A phenylalanine on a helix of an acyl-CoA thioesterase from Chloroflexota sits amid the site studied here, near a strand that pairs with a 65-residue minibinder. Nothing was measured in an experiment: all structures and binding effects are computed predictions.

Target: MNPDLANALGNVHGGEIMKLVDEAGGFAAMKHARNVAVTVAMDSMTFLSPVHVGALVTLNASVNWVGRTSIEVGVRVEAENVVTGQVTHTNSAYLVYVALDQHGRSTPVPPLLLETDEERRRWEEAAARQAHRLEQGKKKTTA

Starting binder: LSRRIRPRILQITFRRRRPSPAAAARRPGALPVLPVSMTVLLEEVDEDEEEEEVVVVVEEEEEEQ

The two are predicted to dock like this:
Amino acid sequence: MNPDLANALGNVHGGEIMKLVDEAGGFAAMKHARNVAVTVAMDSMTFLSPVHVGALVTLNASVNWVGRTSIEVGVRVEAENVVTGQVTHTNSAYLVYVALDQHGRSTPVPPLLLETDEERRRWEEAAARQAHRLEQGKKKTTA
Amino acid sequence: LSRRIRPRILQITFRRRRPSPAAAARRPGALPVLPVSMTVLLEEVDEDEEEEEVVVVVEEEEEEQ
Repeated sequence: MNPDLANALGNVHGGEIMKLVDEAGGFAAMKHARNVAVTVAMDSMTFLSPVHVGALVTLNASVNWVGRTSIEVGVRVEAENVVTGQVTHTNSAYLVYVALDQHGRSTPVPPLLLETDEERRRWEEAAARQAHRLEQGKKKTTA
Repeated sequence: LSRRIRPRILQITFRRRRPSPAAAARRPGALPVLPVSMTVLLEEVDEDEEEEEVVVVVEEEEEEQ
């Protein structure tokens, strides 16, 4: 057994990927809101495969759901080995942003136009995630 | 020399589309989903090197039939 060969192969720390996920999600959130948006939640991520140094990483972000001032974005991460051309799905994440006005106060966002069954499904799943997040937040504040 | 990983953002693409007239009429003021793709190269760099990043921002329009 070679316990540290993966580390010797130059894997990128998950925190670097999480930062990129937040940045990509932020672009999607701000374009929808037409305002600055700040991250207020990120669901935990599980990496399906490691991300190696030298990889070409693509982060695909889309708005799934909006509340009055909040936006949920889903981000899918793929890594490509530029020598072999092999692409793998490394993780996915869900983040919630809140739009802020120029005074730093939360501000309403435009509604999301849902045109396909897939978009409606993503909305419904995101709404369920948001309900769960709010329920978990109540437990933390009552402890 | 020490080496670090510095993500280099190569491209950010926004895929704008026009909503169908029926959908737009049902919800005036609503905005369609705007997918964003961010492409990043994860490379090792020498700690003492300065690098200038060139980020290409592309907006693509898609028409729905």

The binder's second strand runs along target residues G54 to A61, and its long loop meets target P110 to E115. This design is the first running best.

## A30L+L42I

Binder A30 rests on target P111 and L113, and L42 on target V12 and V57. Is A30L+L42I predicted to bind more strongly than the running best, or more weakly?

More weakly. Both positions keep their partners and I42 adds target V53, but binder P19 leaves target L113. The loop may be disturbed, though neither edit is isolated.

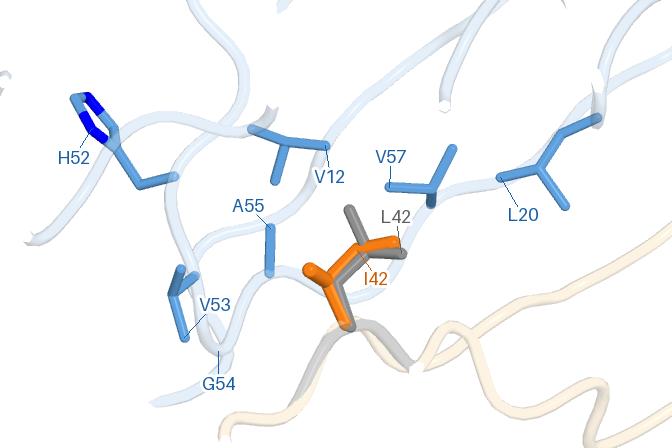
L42I near target V12, V53 and V57, with the old side chain gray, the new one orange and target residues blue. Each close-up shows one of several predicted models, with close polar atoms joined by dashes; a bond that most other predictions lack is treated as absent in the text.

## P7A+L42F

Binder P7 lies against target L20, and L42 against target V12 and V57. Can P7A+L42F be expected to benefit binding?

No, it looks inconsequential. F42 adds target I17 and L20 but loses a backbone hydrogen bond to target A55, while A7 only grazes L20. Gains and losses may cancel.

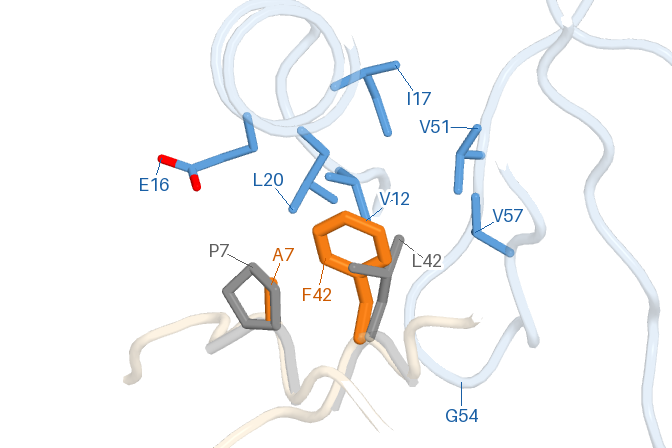
P7A+L42F beside target V12, I17, L20 and V57.

## I12Y+M38I

Binder I12 touches target F27, and M38 nestles among target L20, A24, F27 and L59. Would I12Y+M38I lose grip in the model?

Yes, its grip loosens. Y12 still meets F27, but I38, though still bonded to the backbone, packs only against A24. Methionine's long, flexible side chain probably fills this hydrophobic patch better, although I12Y may share the blame.

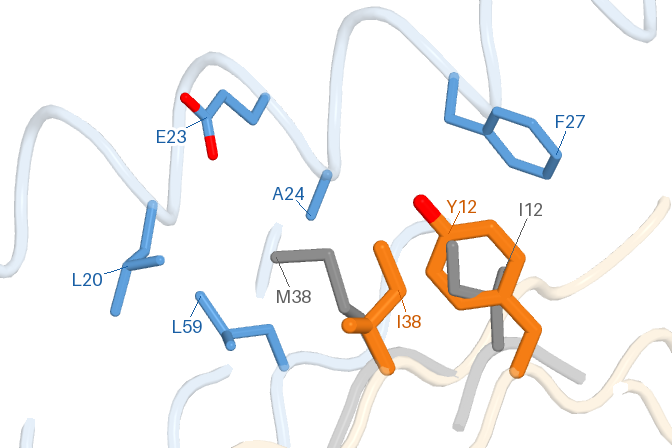
I12Y+M38I with target L20, A24, F27 and L59.

## L31Y+E59F

Binder L31 contacts target H32 and P110, while binder E59 has no steady partner. Where does L31Y+E59F fall in predicted binding: stronger, weaker or unchanged?

Weaker. Y31 keeps the old contacts and adds target R34, and F59 stays unengaged. The contacts do not explain the loss.

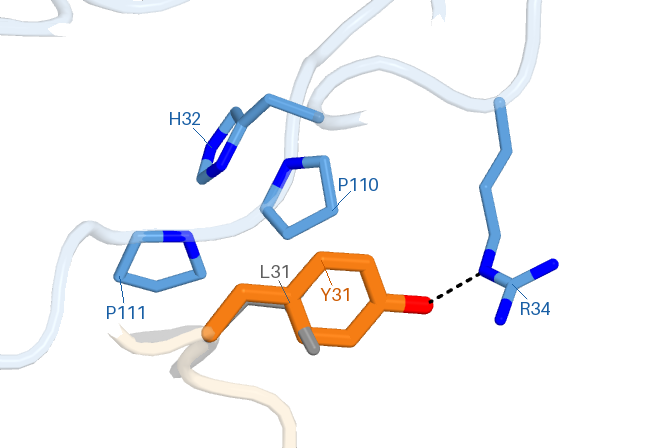
L31Y near target H32, R34 and P110.

## V33P+L34I

In the binder's loop, V33 touches target L112 and E119, and L34 touches target K31. Is V33P+L34I computed to be favourable or unfavourable for binding?

Favourable, and this mutant becomes the running best. The partners are unchanged. Proline may stiffen the loop in its bound shape, but the two edits are not separated here.

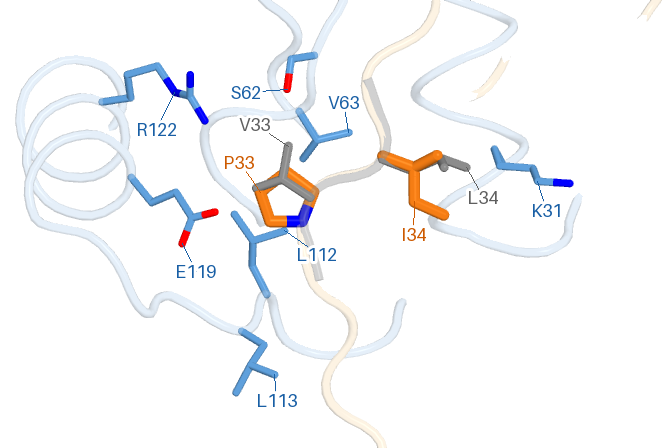
V33P+L34I with target K31, L112 and E119.

## G29Y+E44L

Binder G29 skims target P110 and P111, and E44 skims target V53. Which better describes G29Y+E44L as modelled, a stronger binder or a weaker one?

Neither; it is about equivalent. Both replacements remain at the fringe, apparently burying little extra surface.

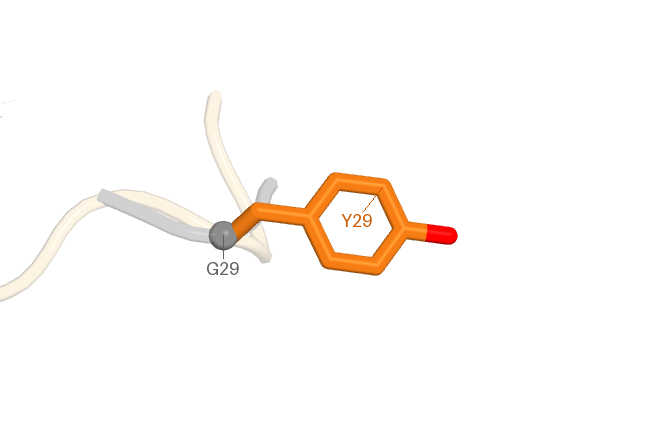
G29Y, with no target residue close enough to draw.

## P35L+L42I

At opposite ends of the pairing strand, binder P35 brushes target A61 and S62, and L42 meets target V12 and V57. Is P35L+L42I predicted to be beneficial?

Yes, and both edits join the running best. L35 settles against target S62, I42 adds target V53, and binder F14 reaches target F27. Binder I34 gains target A28 and a backbone hydrogen bond to target V63. Proline fits strands poorly, so removing it plausibly lets the pairing extend.

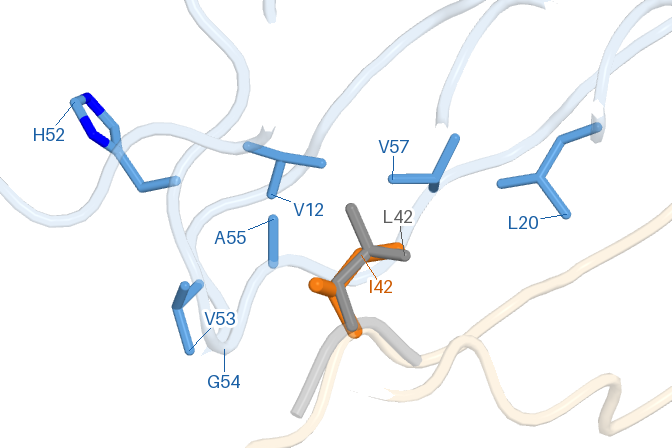
L42I among target V12, V53 and V57.

## S2R+I34Y

Binder S2 hydrogen-bonds to target D4, and I34 sits among target A28, K31 and V63. Would S2R+I34Y loosen the modelled grip?

No, it stays about the same. R2 loses the bond, and Y34 packs against target K31 and H32. Its surviving backbone bond to V63 may matter more than side-chain shape.

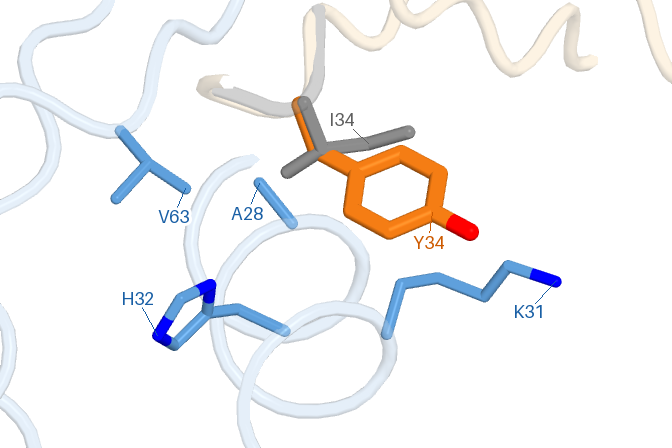
I34Y beside target A28, K31, H32 and V63.

## S20I+E59H

Binder S20 hydrogen-bonds to target E115 through backbone and side chain, and E59 now forms a salt bridge with target K31. Does the prediction class S20I+E59H as stronger, weaker or unchanged?

Weaker. Neither replacement holds the target, and binder R17 loses its salt bridge to E115. Losing the polar network around that carboxylate is a likely cause, though E59H may contribute.

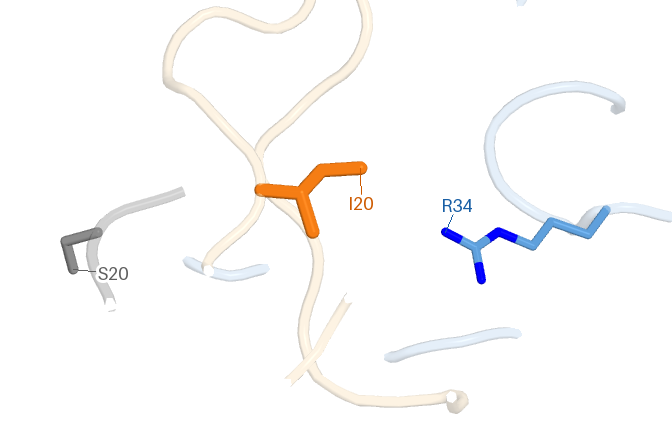
S20I near target R34, with the old binder laid onto the new pose.

## L1Q+I34L

Binder L1 grazes target D4, and I34 contacts target A28, K31 and V63. Is L1Q+I34L favourable or unfavourable for predicted binding?

Neither; it looks neutral. Q1 has no steady partner, and L34 gives up packing with V63 but keeps the backbone bond. Either aliphatic shape seems adequate.

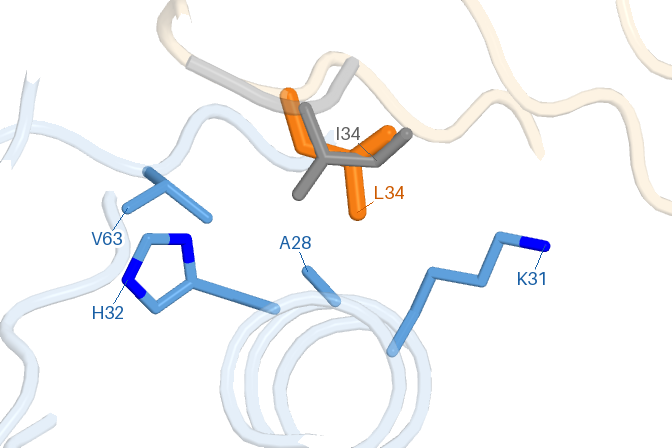
I34L with target A28, K31 and V63.

## R3Y+S20D

Binder R3 brushes target N7, and S20 hydrogen-bonds to target E115. Should R3Y+S20D be expected to bind more strongly or more weakly?

Neither; it roughly matches the running best. Y3 makes no lasting contact. D20 brings a like charge near E115 yet keeps the backbone hydrogen bond, which may be why it is tolerated where the isoleucine mutant suffers.

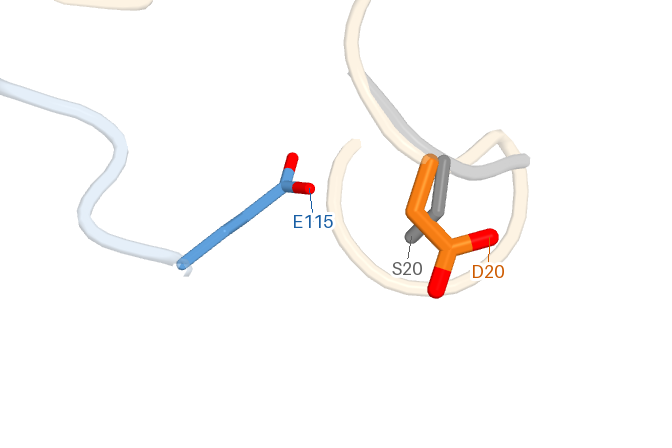
S20D next to target E115.

## L35S+I42F

Binder L35 leans on target S62, and I42 on target V12, V53 and V57. Does L35S+I42F improve computed engagement?

No, it makes little difference. S35 still touches S62, suggesting that leucine itself is dispensable. F42 trades V53 and the backbone bond to target A55 for target E16, I17 and L20, apparently an even exchange.

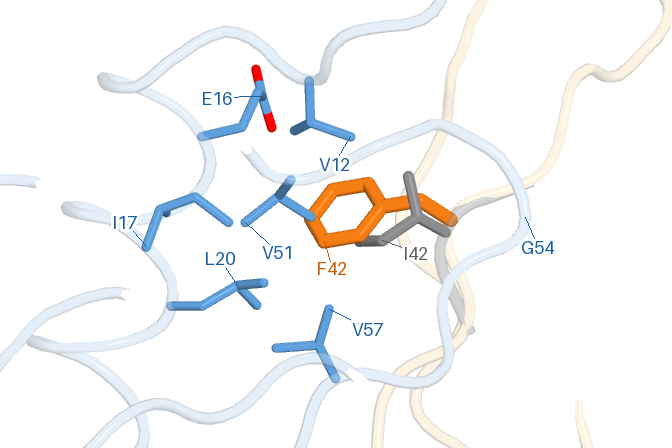
I42F among target V12, E16, I17, L20 and V57.

## R3K+I34L

Binder R3 hardly reaches target N7, while I34 lies against target A28, K31 and V63. Would R3K+I34L be expected to lose grip?

No, its grip is essentially unchanged. K3 is unengaged, and L34 again keeps A28, K31 and the backbone bond to V63, which seem sufficient.

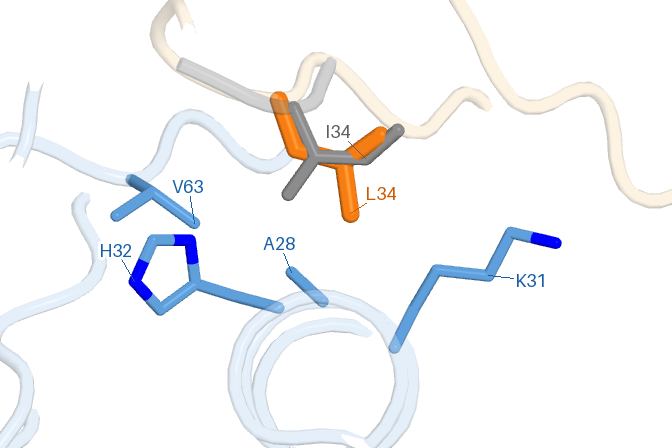
I34L near target A28, K31, H32 and V63.

## R26D+I42L

Binder R26, in the helix, has no steady partner, and I42 touches target V12, V53 and V57. Which bin suits the modelled binding of R26D+I42L: stronger, weaker or no change?

No change. D26 stays unengaged and L42 loses only V53. Since restoring leucine costs so little, the gain from P35L+L42I probably comes mainly from position 35.

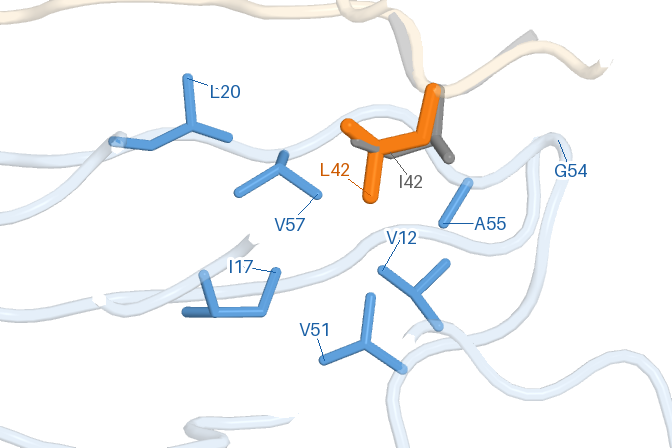
I42L beside target V12, G54, A55 and V57.

## R3L+A30Y

Binder R3 skims target N7, and A30 rests on target P111 and L113. Is R3L+A30Y predicted to be favourable or unfavourable?

Neither. L3 only brushes the target, while Y30 adds target L112 without evident benefit. A large residue fits here, so bulk alone is unlikely to explain the A30L+L42I result.

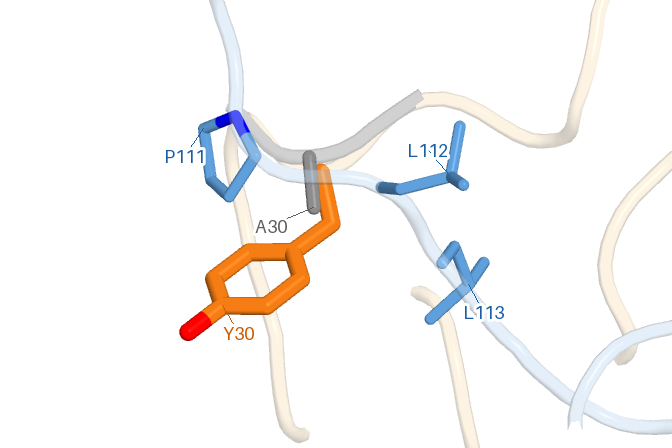
A30Y with target P111, L112 and L113.

## L31A+L35V

Binder L31 touches target H32 and P110, and L35 touches target S62. Is L31A+L35V a stronger or a weaker binder in the model?

Neither; it is comparable. A31 loses that packing but keeps backbone bonds to target P111 and L113, perhaps this position's main contribution. V35 scarcely meets S62, again suggesting that avoiding proline is what counts there.

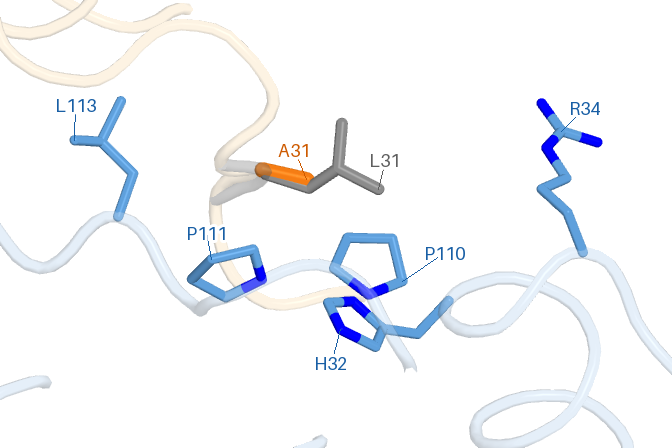
L31A near target H32, P110, P111 and L113.

## S37T+V40I

Binder S37 hydrogen-bonds to target N60, and V40 contacts target L20. Can S37T+V40I be counted as a predicted benefit?

No, it is inconsequential. T37 keeps a hydroxyl for N60 and I40 still meets L20, so the added carbons appear to find nothing new.

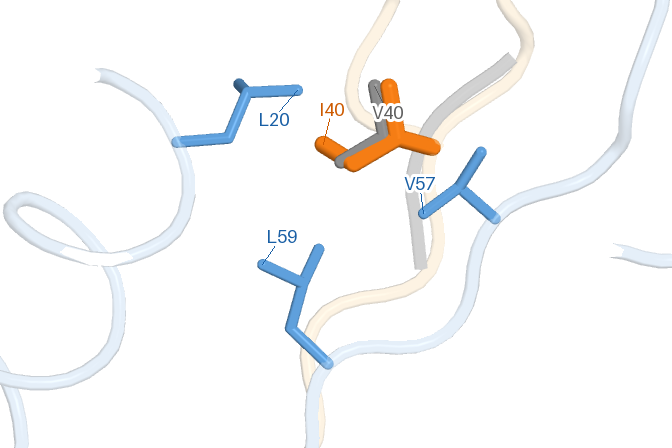
V40I with target L20, V57 and L59.

## I9H+E63Q

Binder I9 grazes target E23, and binder E63 has no steady partner. Would I9H+E63Q weaken the computed grip?

No, it holds about level. H9 packs against E23 and hydrogen-bonds to it, while Q63 stays free. The new bond may only repay the cost of displacing water.

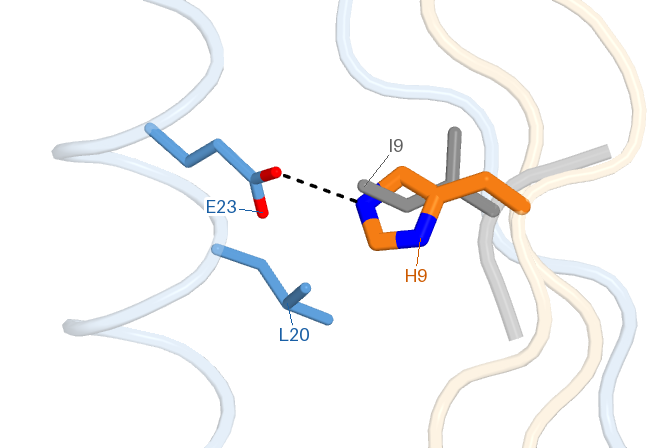
I9H beside target L20 and E23.

## P33L+L41E

Binder P33 rests on target L112 and E119, and L41 lightly touches target G54, A55 and L56. Does P33L+L41E sort as stronger, weaker or unchanged in predicted binding?

Weaker. L33 loses L112, and binder R17 and P32 lose contacts with target L113. This fits proline organising the loop, although E41, still marginal, may also cost something.

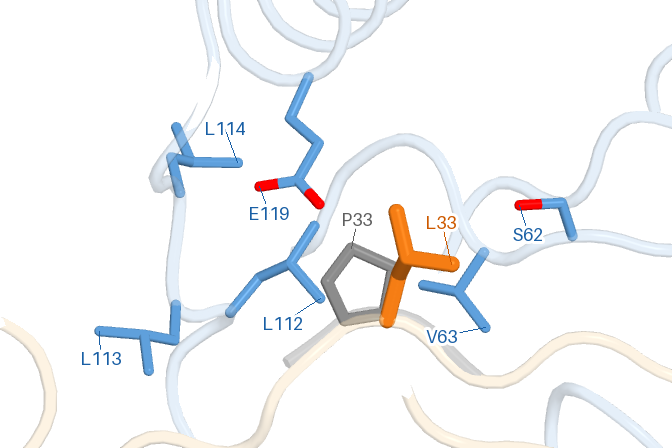
P33L near target L112, L113 and E119.

## The overall best

The best design carries V33P+L34I+P35L+L42I and is predicted to bind far better than the start.

Final binder: LSRRIRPRILQITFRRRRPSPAAAARRPGALPPILVSMTVLIEEVDEDEEEEEVVVVVEEEEEEQ

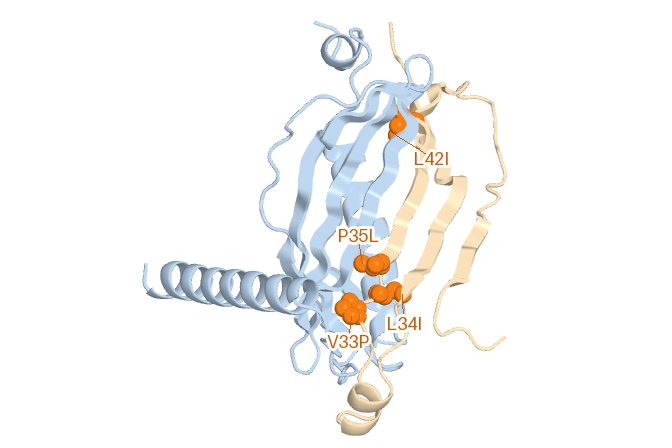
The final complex, with the target pale blue, the binder pale orange and the side chains of V33P+L34I+P35L+L42I as orange spheres.

The predictions favour a binder whose residues 34 to 42 pair with the target backbone from V63 to G54. Along that stretch they favour hydrophobic side chains facing the target's helix: V36, V40 and the long M38, with binder I12 and F14 also covering target F27. Position 34 accepts isoleucine, leucine or tyrosine, and position 42 isoleucine, leucine or phenylalanine. Proline appears useful at 33 but best avoided at 35, where leucine, serine and valine all serve.

In the binder's loop, they favour backbone bonds from position 31 to target P111 and L113, arginine at 17 for target E115 and E119, and a small polar residue at 20 that preserves bonding to E115. They argue against isoleucine at 20 or 38, tyrosine at 31 and leucine at 30 or 33, although each appears only alongside another edit. Extra contacts at the fringe bring little predicted gain.